How does a binder grip a surface that is greasy in some places, charged in others, and edged with exposed backbone? That is the problem posed by this site on the C-type lysozyme inhibitor domain-containing protein from Comamonadaceae. Its strands present Trp43 and Phe98, with Arg45 and Glu83 nearby, while its loops add Val64, Asp81, Asn82 and Arg99. The binder is an antibody Fv, with chains VH and VL. The structures and binding outcomes described here come from a structure prediction model, not from experiment.

Target: MKALAAAALALACTAGAVTTAHAALRQVQLVCDAVYMPARTSWNRVVDIGYDDKRVRSVSIDGVPVYTFAIAQTVIMTALDNERIQIDTASQTWTSDFRGQATGQGRCERATP

Starting design, the first template: VH: QVQLVQSGAEVKKPGESVKVSCKASGYDFADSIIHWVRQAPGQGLEWMGWINVGVDKPQYNEKFKGRVTITADKSTSTAYMELSSLRSEDTAVYYCARLRPPENYWGQGTTVTVSS VL: DIQMTQSPSSLSASVGDRVTITCKASQNIYSNLAWYQQKPGKAPKLLISSSNSLASGVPSRFSGSGSGTDFTLTISSLQPEDFATYFCQQYSGSPYTFGQGTKVEIK

Predicted structure:
């Protein structure tokens, strides 16, 4: 089960939903501890994902809405501020490329409300 | 190498507007975020807003909302900050900046003096 | 918005002193904090990113620590060229906000 599909399915299971009726847009926040090579600098990337039972509706990175993103299976692909970004919601990983000069990699965890 | 070159100093009267330019080079301006920060004499740094150039969407510090307009021209790689209804307390050095760690680049600053 | 509060607002110290400046965030910013040095008439200069990572060319007497909400900049042995104002800045969430600054004066 893919992380976005798993997140939607887990929310449905957690809420006890047994129908296709959907009451509201849901939110999840991931915090990704990215380490950028070659300099080895850390940056905690905050990812806000709005979704419903059918799809991802919104993505924000570090509080910045991204208006163009693609979903391939469990992977959110986008770009922001000279950085190309992939967030695999199943493996909960961040990978990115900044201007061909730095690569970020790290694990993501759900933020506890 | 990244450079941010700003327009020259301005002297204005209260009630007028000022528009400061910031020409960028050395990176992909069209898909970037650029910030505007000001500093009054003897004071700290005050974030005014930014623009996400790629989608042409600014965000403003609420203190300045209604008086500040931030725009960008992709064809000239130039960002602009316009502050209207100027007051004497708007006298400051205005900076454009790339504030994405580890990348940190500031324009040279534009002194705006508002006096009657 | 995430507010950043620095302490002290100013201090005086002698060459060779250990100087400590603190910065407190109104909410968790993880380690997404930068420290800047600014001298009169100049744009700010980055000293530290990621709470504790020294920027290129910055002397090793500068160091940073902290995570979450409480952060510290330390100058282990103050030099005459360290007379400046120091700012913290968070980049965990938009808008990216600054502390109000700490002026360091050399006695």
């Amino acid at each position: 089960m893919k992380a976005l599909a798993a997140a939607a399915l887990a929310l449905a299971c957690t809420a006890g939903a047994v129908t296709t009726a959907h009451a509201a847009l849901r939110q999840v926040q991931l915090v990704c501890d990215a380490v950028y090579m070659p300099a080895r600098t850390s940056w905690n990337r905050v990812v806000d994902i709005g979704y419903d039972d059918k799809r991802v509706r919104s993505v924000s990175i570090d509080g910045v809405p991204v208006y163009t993103f693609a979903i391939a299976q469990t992977v959110i692909m986008t770009a922001l501020d000279n950085e190309r970004i992939q967030i695999d919601t199943a493996s909960q990983t961040w990978t990115s490329d900044f201007r061909g000069q730095a690569t970020g990699q790290g694990r993501c965890e759900r933020a506890t409300p | 190498q990244v450079q941010l070159v700003q327009s020259g100093a301005e002297v204005k009267k209260p009630g007028e507007s000022v528009k400061v330019s910031c020409k960028a080079s050395g990176y992909d301006f069209a898909d970037s975020i650029i910030h505007w920060v000001r500093q009054a004499p003897g004071q700290g740094l005050e974030w005014m807003g930014w623009i996400n150039v790629g989608v042409d969407k600014p965000q403003y510090n609420e203190k300045f909302k209604g008086r500040v307009t931030i725009t960008a021209d992709k064809s000239t790689s130039t960002a602009y900050m316009e502050l209207s209804s100027l007051r004497s307390e708007d006298t400051a050095v205005y900076y454009c900046a790339r504030l994405r760690p580890p990348e940190n680049y500031w324009g040279q600053g534009t002194t705006v003096t508002v006096s009657s | 918005d995430i507010q950043m509060t620095q302490s002290p607002s100013s201090l005086s110290a002698s060459v060779g002193d250990r100087v400590t400046i603190t910065c407190k965030a109104s909410q968790n910013i993880y380690s997404n904090l930068a420290w800047y040095q600014q001298k009169p008439g100049k744009a700010p200069k980055l000293l530290i990113s990621s709470s504790n990572s020294l920027a290129s060319g910055v002397p090793s007497r500068f160091s940073g620590s902290g995570s979450g909400t409480d952060f510290t900049l330390t100058i282990s042995s103050l030099q005459p060229e360290d007379f400046a104002t120091y700012f913290c800045q968070q980049y965990s969430g938009s808008p990216y906000t600054f502390g109000q600054g700490t002026k360091v004066e050399i006695k």

Residues are numbered sequentially along each chain.

## VL Tyr91

Tyr91, in the third VL loop, packs on target Trp43. What happens when a candidate changes VL tyrosine 91 to tryptophan, a larger aromatic?

Computed binding stays level, and the template is kept. Trp91 makes no steady contact with the target. Nearby, VL Tyr96 gains a side-chain hydrogen bond to the backbone of Asp62, while VL Ser31 loses its backbone bond to Asn44. These gains and losses may roughly cancel.

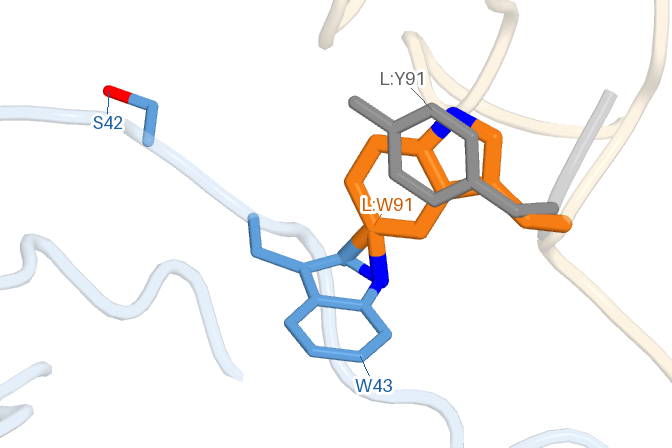
VL tyrosine 91 to tryptophan, with the old side chain in gray, the new one in orange, and target Ser42 and Trp43 in blue. Here and below, any dashes link polar atoms that lie close in one sampled model; only those that persist from model to model count as bonds in the text.

## VH Asp28 and Arg100

The next candidate changes VH aspartate 28 to asparagine and VH arginine 100 to alanine. Asp28, in the first loop, bonds to target Asn82 through its backbone. Arg100, in the third, packs on Trp43 and Phe98 and forms a salt bridge with Glu83, but also lies close to Arg45. Is Arg100 worth keeping?

The pair is predicted to improve binding, and both changes enter the template. Asn28 keeps the backbone bond, Ala100 only grazes Asp81, and the side chain of VH Arg98 now hydrogen-bonds to the backbone of Asp81. Relief from the like charge of Arg45 may outweigh the lost salt bridge, though the two changes are not separated.

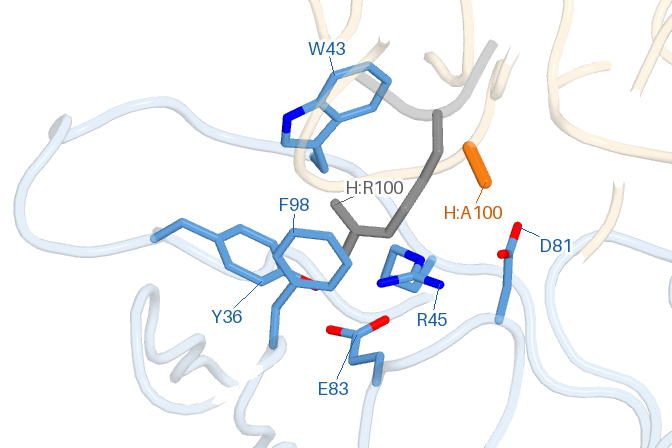
VH arginine 100 to alanine, with target Tyr36, Trp43, Arg45, Asp81, Glu83 and Phe98.

## VH Ser32, Pro101 and Tyr105

Three VH changes come together: serine 32 to threonine, proline 101 to threonine, and tyrosine 105 to glutamate. Ser32 sits at the margin of Asp81 and Asn82, Pro101 packs on Trp43 and Arg45, and Tyr105 packs on Phe98. How well can polar groups stand in here?

The candidate is predicted to bind far worse, so the template stands. Thr32 stays marginal, Thr101 keeps Trp43 but loses Arg45, and Glu105 touches nothing steadily. VH Arg98 also loses its packing on Asp81 and Phe98. A charged glutamate is probably a poor substitute for an aromatic ring beside Phe98, but the trial cannot assign blame.

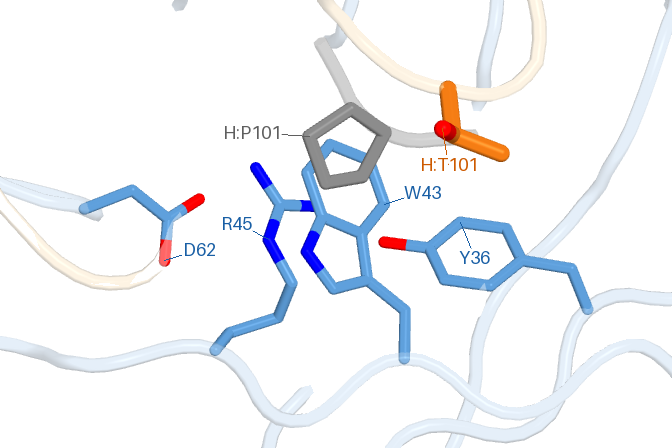
VH proline 101 to threonine, with target Tyr36, Trp43, Arg45 and Asp62.

## VH Tyr27 and Glu103, VL Ser50

Now VH tyrosine 27 becomes aspartate, VH glutamate 103 becomes arginine, and VL serine 50 becomes glutamine. Tyr27 packs on Asn82 and Arg99, and Glu103 on Phe98. Ser50 packs on Ser42 and Trp43, and its side chain bonds to the backbone of Asn44. Does the interface accept all three?

Computed binding goes down by a large margin, and none is kept. Yet Gln50 retains every listed contact of Ser50, Arg103 still packs on Phe98, and Asp27 loses only Arg99. The clearest loss is elsewhere: VH Arg98 gives up its contacts with Phe98 and its bond to the backbone of Asp81. The contacts do not show which change is responsible.

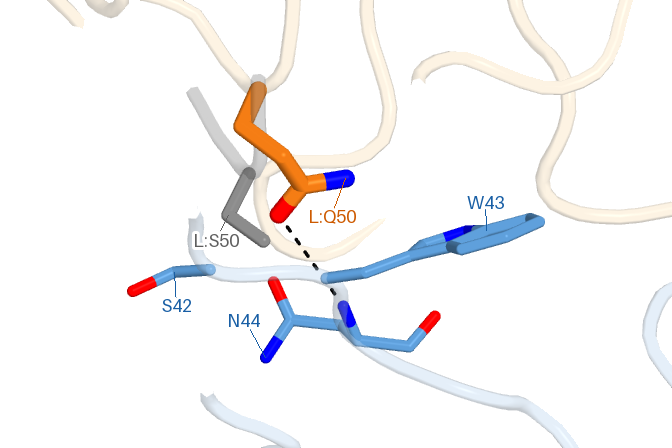
VL serine 50 to glutamine, with target Ser42, Trp43 and Asn44.

## VL Ser53, one methyl larger

In the second VL loop, the side chain of Ser53 bonds to the backbone of target Ser42 and packs on that residue. If VL serine 53 changes to threonine, the hydroxyl remains and a methyl group is added. Does that matter?

This single change is predicted to impair binding severely, and the template is unchanged. Thr53 loses both contacts with Ser42 and only skims Arg40. Since the hydroxyl is still present, the added bulk is the likelier problem.

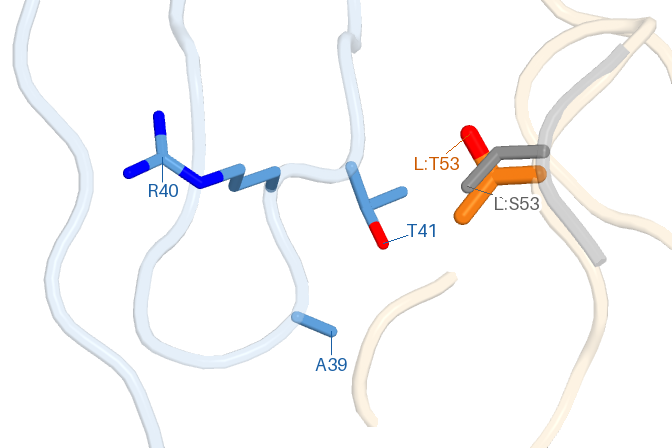
VL serine 53 to threonine, with the old binder laid onto the new pose and target Ala39, Arg40 and Thr41 shown.

## VL Asn32

Asn32, in the first VL loop, looks well employed: its side chain packs on target Asn44, bonds to that residue's backbone, and bonds to Asp62. What follows if VL asparagine 32 changes to alanine?

The candidate is predicted to bind better, and Ala32 joins the template. The side-chain bonds are gone, but the backbones of Ala32 and VL Ser31 now both bond to Asn44. On the VH side, Ile33 gains packing on Val64 and Lys57 on Tyr67. The smaller residue may let the chains settle closer to the target.

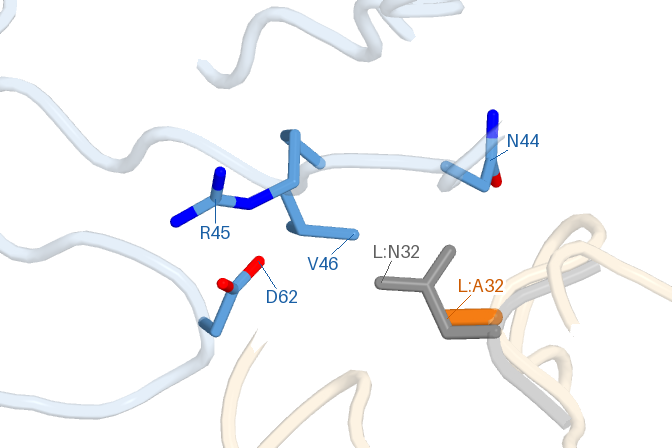
VL asparagine 32 to alanine, with target Asn44, Arg45, Val46 and Asp62.

## VL Ser53 and Ser92

Two VL serines, 53 and 92, both change to tyrosine. Ser53 holds Ser42 as before, while Ser92, in the third loop, lies at the fringe of Val46, Asp62 and Gly63. Can large aromatics win new contacts here?

They do win some, but the pair is predicted to bind worse and the template remains. Tyr92 packs on Gln29 and Val46 and bonds to Gln29. In the same model, VL Tyr30 loses its own contacts with those two residues, and Tyr53 loses the bond to Ser42. Tyr92 may simply crowd out Tyr30, though either change could carry the cost.

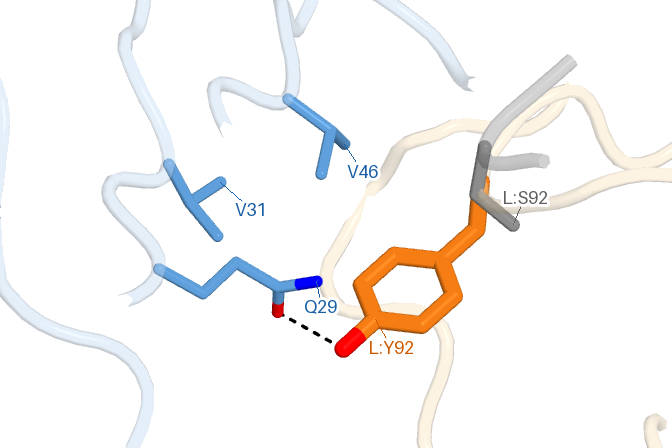
VL serine 92 to tyrosine, with target Gln29, Val31 and Val46.

## VH Glu103, VL Ala32 and Ser92

This candidate changes VH glutamate 103 to phenylalanine, VL alanine 32 to serine, and VL serine 92 to alanine. Glu103 packs on Phe98, Ala32 offers a backbone bond to Asn44, and Ser92 is marginal. What does an aromatic do at position 103?

Computed binding goes up, and all three changes are carried forward. Phe103 packs on both Phe98 and Ala102, and neighboring VH Pro102 also reaches Ala102. Ser32 bonds to Asn44 through its side chain, while Ala92 is as marginal as before. A nonpolar ring suits Phe98 better than a carboxylate does, which may explain part of the gain.

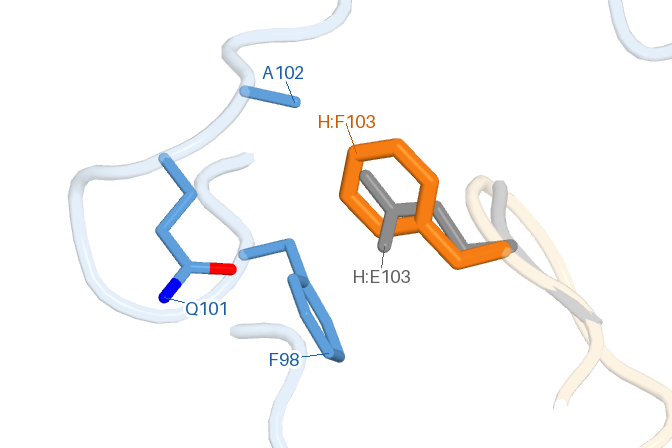
VH glutamate 103 to phenylalanine, with target Phe98, Gln101 and Ala102.

## VH Asp31, Trp50 and Arg98

VH aspartate 31 changes to tyrosine, tryptophan 50 to phenylalanine, and arginine 98 to glycine. Asp31 bonds to Asp81 and Asn82 through its backbone, and to the backbone of Asn82 through its side chain. Trp50 packs on Val64. Arg98 forms a salt bridge with Asp81, bonds to its backbone, and packs on it and Phe98. How much rests on these three?

The set is predicted to bind far worse, leaving the template as it was. The model no longer places the binder with any certainty, so there are no new contacts to read. Glycine cannot form the salt bridge to Asp81, a probable part of the loss, but the three effects remain entangled.

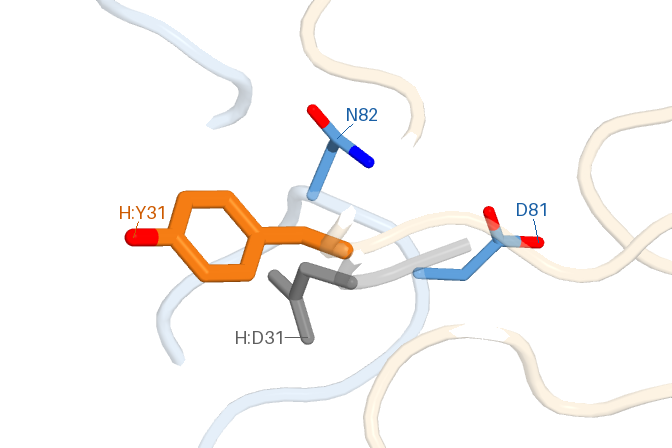
VH aspartate 31 to tyrosine, with the variant laid onto the earlier design's pose and target Asp81 and Asn82 shown.

## VH Asp31 and Ala100, VL Ser53

Here VH aspartate 31 becomes asparagine, VH alanine 100 becomes aspartate, and VL serine 53 becomes tyrosine. Asp31 and Ser53 hold the contacts already described, and Ala100 just brushes Asp81. Does a new negative charge belong at position 100?

Computed binding falls sharply, and the template holds. Asn31 keeps its backbone pairing but loses the side-chain bond to Asn82. Tyr53 packs across Arg40, Thr41 and Ser42. Asp100 sits against Asp81, where like charges should repel. That is a plausible cause, not an isolated one.

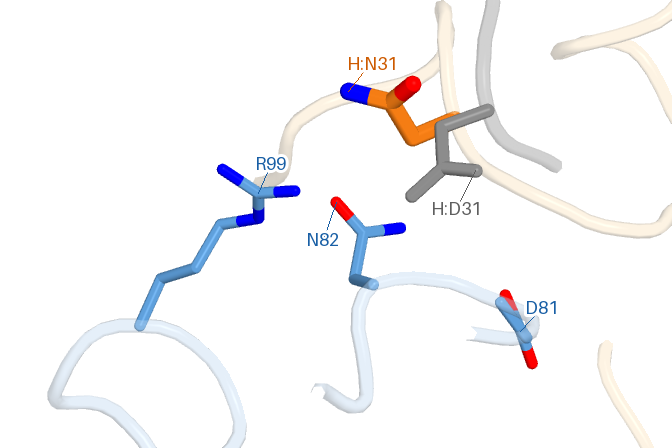
VH aspartate 31 to asparagine, with target Asp81, Asn82 and Arg99.

## VL Ser49 to a long, positive side chain

Ser49 belongs to the VL framework, yet it packs on target Trp43 and its side chain bonds to the backbone of Ser42. What if VL serine 49 changes to arginine?

This candidate is predicted to bind worse, so serine stays. Arg49 still packs on Trp43 but loses the bond to Ser42. VL Ser50 picks up a similar bond, while VH Gly26 and Pro102 lose theirs to Arg99 and Trp43. The long side chain is probably too bulky for a place that a small hydroxyl fills.

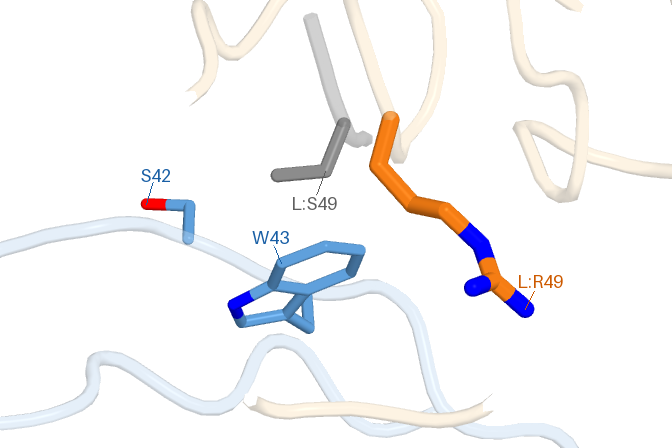
VL serine 49 to arginine, with target Ser42 and Trp43.

## VH Arg98 and Phe103, VL Ser49

VH arginine 98 changes to lysine, VH phenylalanine 103 to tryptophan, and VL serine 49 to glutamate. Arg98 grips Asp81 and packs on Phe98, Phe103 packs on Phe98 and Ala102, and Ser49 holds Ser42 and Trp43. Is keeping the charge at 98 and an aromatic at 103 enough?

The trio is predicted to impair binding strongly, and the template is retained. Lys98 keeps only the salt bridge, and Trp103 loses Ala102. Glu49 bonds to Thr41 and Trp43 but not to Ser42. Lysine matches arginine's charge but not its wider hydrogen-bonding group, which may contribute.

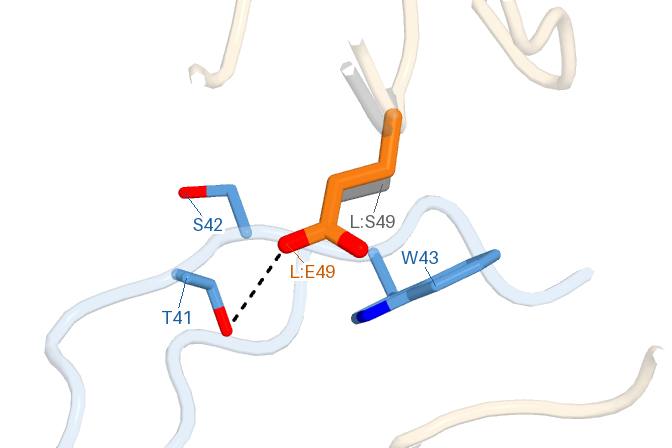
VL serine 49 to glutamate, with target Thr41, Ser42 and Trp43.

## VH Ser32 alone

Ser32 lies at the edge of Asp81 and Asn82. Does its hydroxyl matter if VH serine 32 changes to alanine?

Computed binding is essentially unchanged, and the template keeps serine. Ala32 has the same marginal contacts, so the hydroxyl probably contributes little.

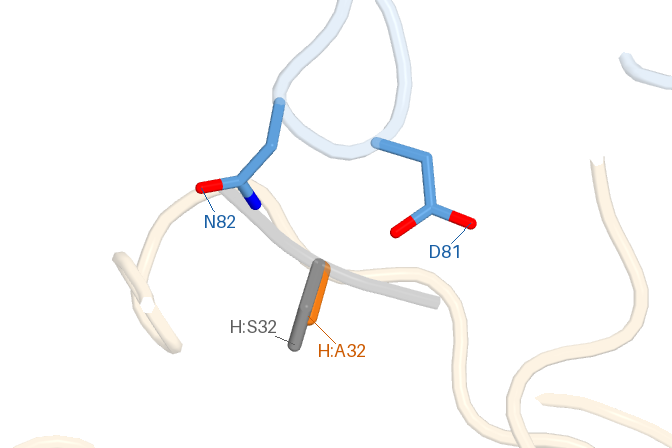
VH serine 32 to alanine, with target Asp81 and Asn82.

## VH Tyr27 to a positive charge

Tyr27 packs on Asn82 and Arg99. What if VH tyrosine 27 changes to lysine, placing a positive charge near an arginine?

The candidate is predicted to bind about equally well, and tyrosine stays. Lys27 makes no steady contact, but VH Asn28 bonds to Arg99 and VH Asp31 forms a salt bridge with it. Those gains may offset the lost packing.

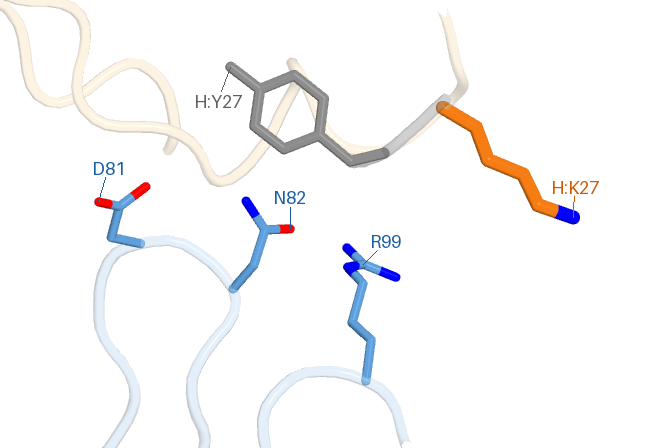
VH tyrosine 27 to lysine, with target Asp81, Asn82 and Arg99.

## VH Tyr27 to no side chain

What if VH tyrosine 27 changes to glycine, removing the packing on Asn82 and Arg99 altogether?

Again computed binding barely moves, and the template is unaltered. Gly27 touches nothing steadily, while Asp31 again pairs with Arg99 and VH Ser32 bonds to Asn82. The neighbors seem able to compensate.

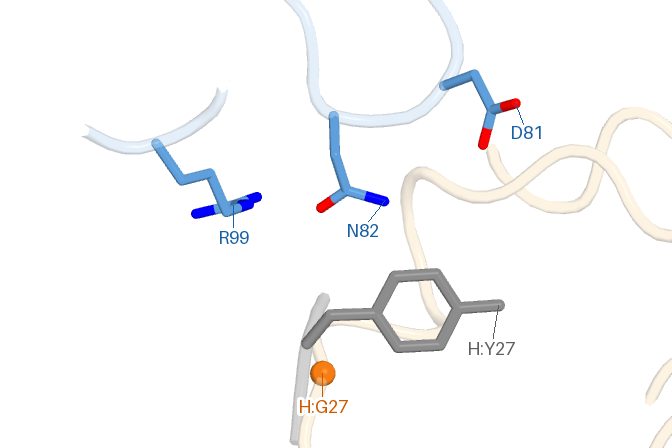
VH tyrosine 27 to glycine, with target Asp81, Asn82 and Arg99.

## VH Asn52 and Ala100, VL Ala92

VH asparagine 52 changes to valine, VH alanine 100 to glycine, and VL alanine 92 to serine. All three old residues are peripheral: Asn52 near Pro65, Tyr67 and Leu80, Ala100 near Asp81, and Ala92 near Val46, Asp62 and Gly63. Can small changes at the margins add up?

No shift in binding is predicted, and the template is kept. Val52 now skirts Val64, Gly100 skirts Trp43, and Ser92 stays where Ala92 was. With no firm contact made or broken, a level result is unsurprising.

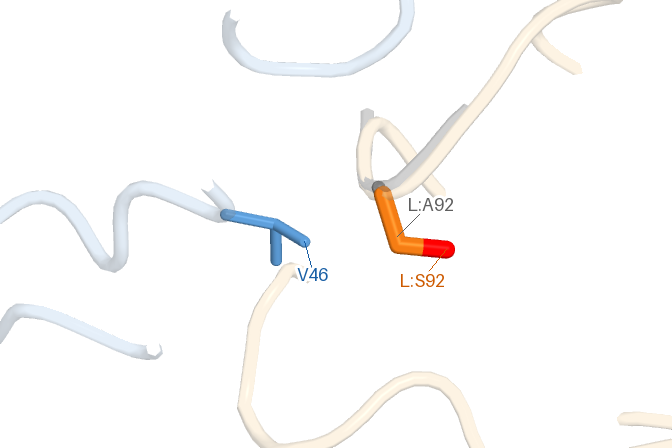
VL alanine 92 to serine, with target Val46.

## VH Asn28 and VL Ser56

VH asparagine 28 changes to serine and VL serine 56 to methionine. Asn28 bonds to Asn82 through its backbone, and Ser56 scarcely meets Ala39 and Thr41. Does a longer, greasy side chain at 56 help?

The pair is predicted to bind about as well as the template, which remains. Ser28 keeps the backbone bond and Met56 packs on Ala39, but VH Gly26 loses its bond to Arg99. The gain and loss may balance.

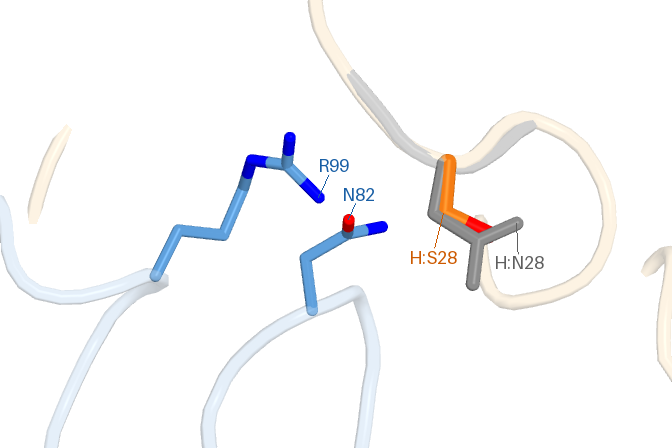
VH asparagine 28 to serine, with target Asn82 and Arg99.

## VH Asn28 alone

If the backbone does the work at position 28, what does changing VH asparagine 28 to leucine do?

Computed binding holds steady, and asparagine is retained. Leu28 keeps the same backbone bond to Asn82, which suggests that the side chain matters little here.

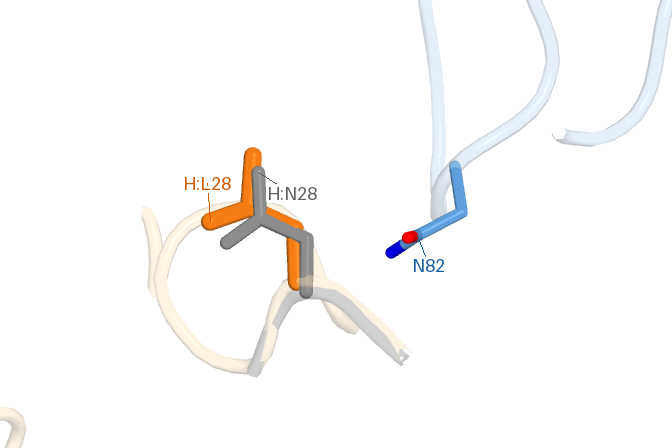
VH asparagine 28 to leucine, with target Asn82.

## The resulting design

The best design is the template set by the phenylalanine 103 candidate. Relative to the start, it carries VH Asn28, Ala100 and Phe103, and VL Ser32 and Ala92. It is predicted to bind far better than the starting design.

Final design: VH: QVQLVQSGAEVKKPGESVKVSCKASGYNFADSIIHWVRQAPGQGLEWMGWINVGVDKPQYNEKFKGRVTITADKSTSTAYMELSSLRSEDTAVYYCARLAPPFNYWGQGTTVTVSS VL: DIQMTQSPSSLSASVGDRVTITCKASQNIYSSLAWYQQKPGKAPKLLISSSNSLASGVPSRFSGSGSGTDFTLTISSLQPEDFATYFCQQYAGSPYTFGQGTKVEIK

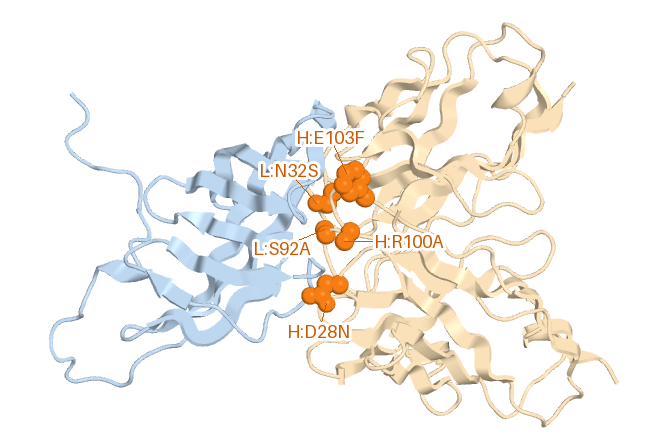
The whole final complex, with the target in pale blue, the binder in pale orange, and side chains that differ from the start as orange spheres.

## What this target wants from a binder

The predictions favor a VH that meets Asp81 and Asn82 with the backbone and side chain of Asp31 and with an arginine at 98. Every candidate altering either residue fares far worse, though always alongside other changes. Next to them, Ile33 and Trp50 supply nonpolar packing on Val64.

At VH 103, a nonpolar aromatic facing Phe98 and Ala102 looks best. Phenylalanine arrives in a winning group, while arginine and tryptophan appear only in losing ones. VH 100 favors a small, uncharged residue: alanine and glycine look equivalent, and aspartate beside Asp81 is a risk.

In VL, small hydroxyl residues suit the stretch around Ser42. Ser53 tolerates not even one extra methyl, and Ser49 should not become arginine. Position 32 also favors a small residue over asparagine.

VH 28 and 32 are forgiving, as is VH 27 toward lysine and glycine, so they offer little leverage. The things to avoid are bulk near Ser42, negative charge against Asp81, and new contacts that cost a neighbor its own.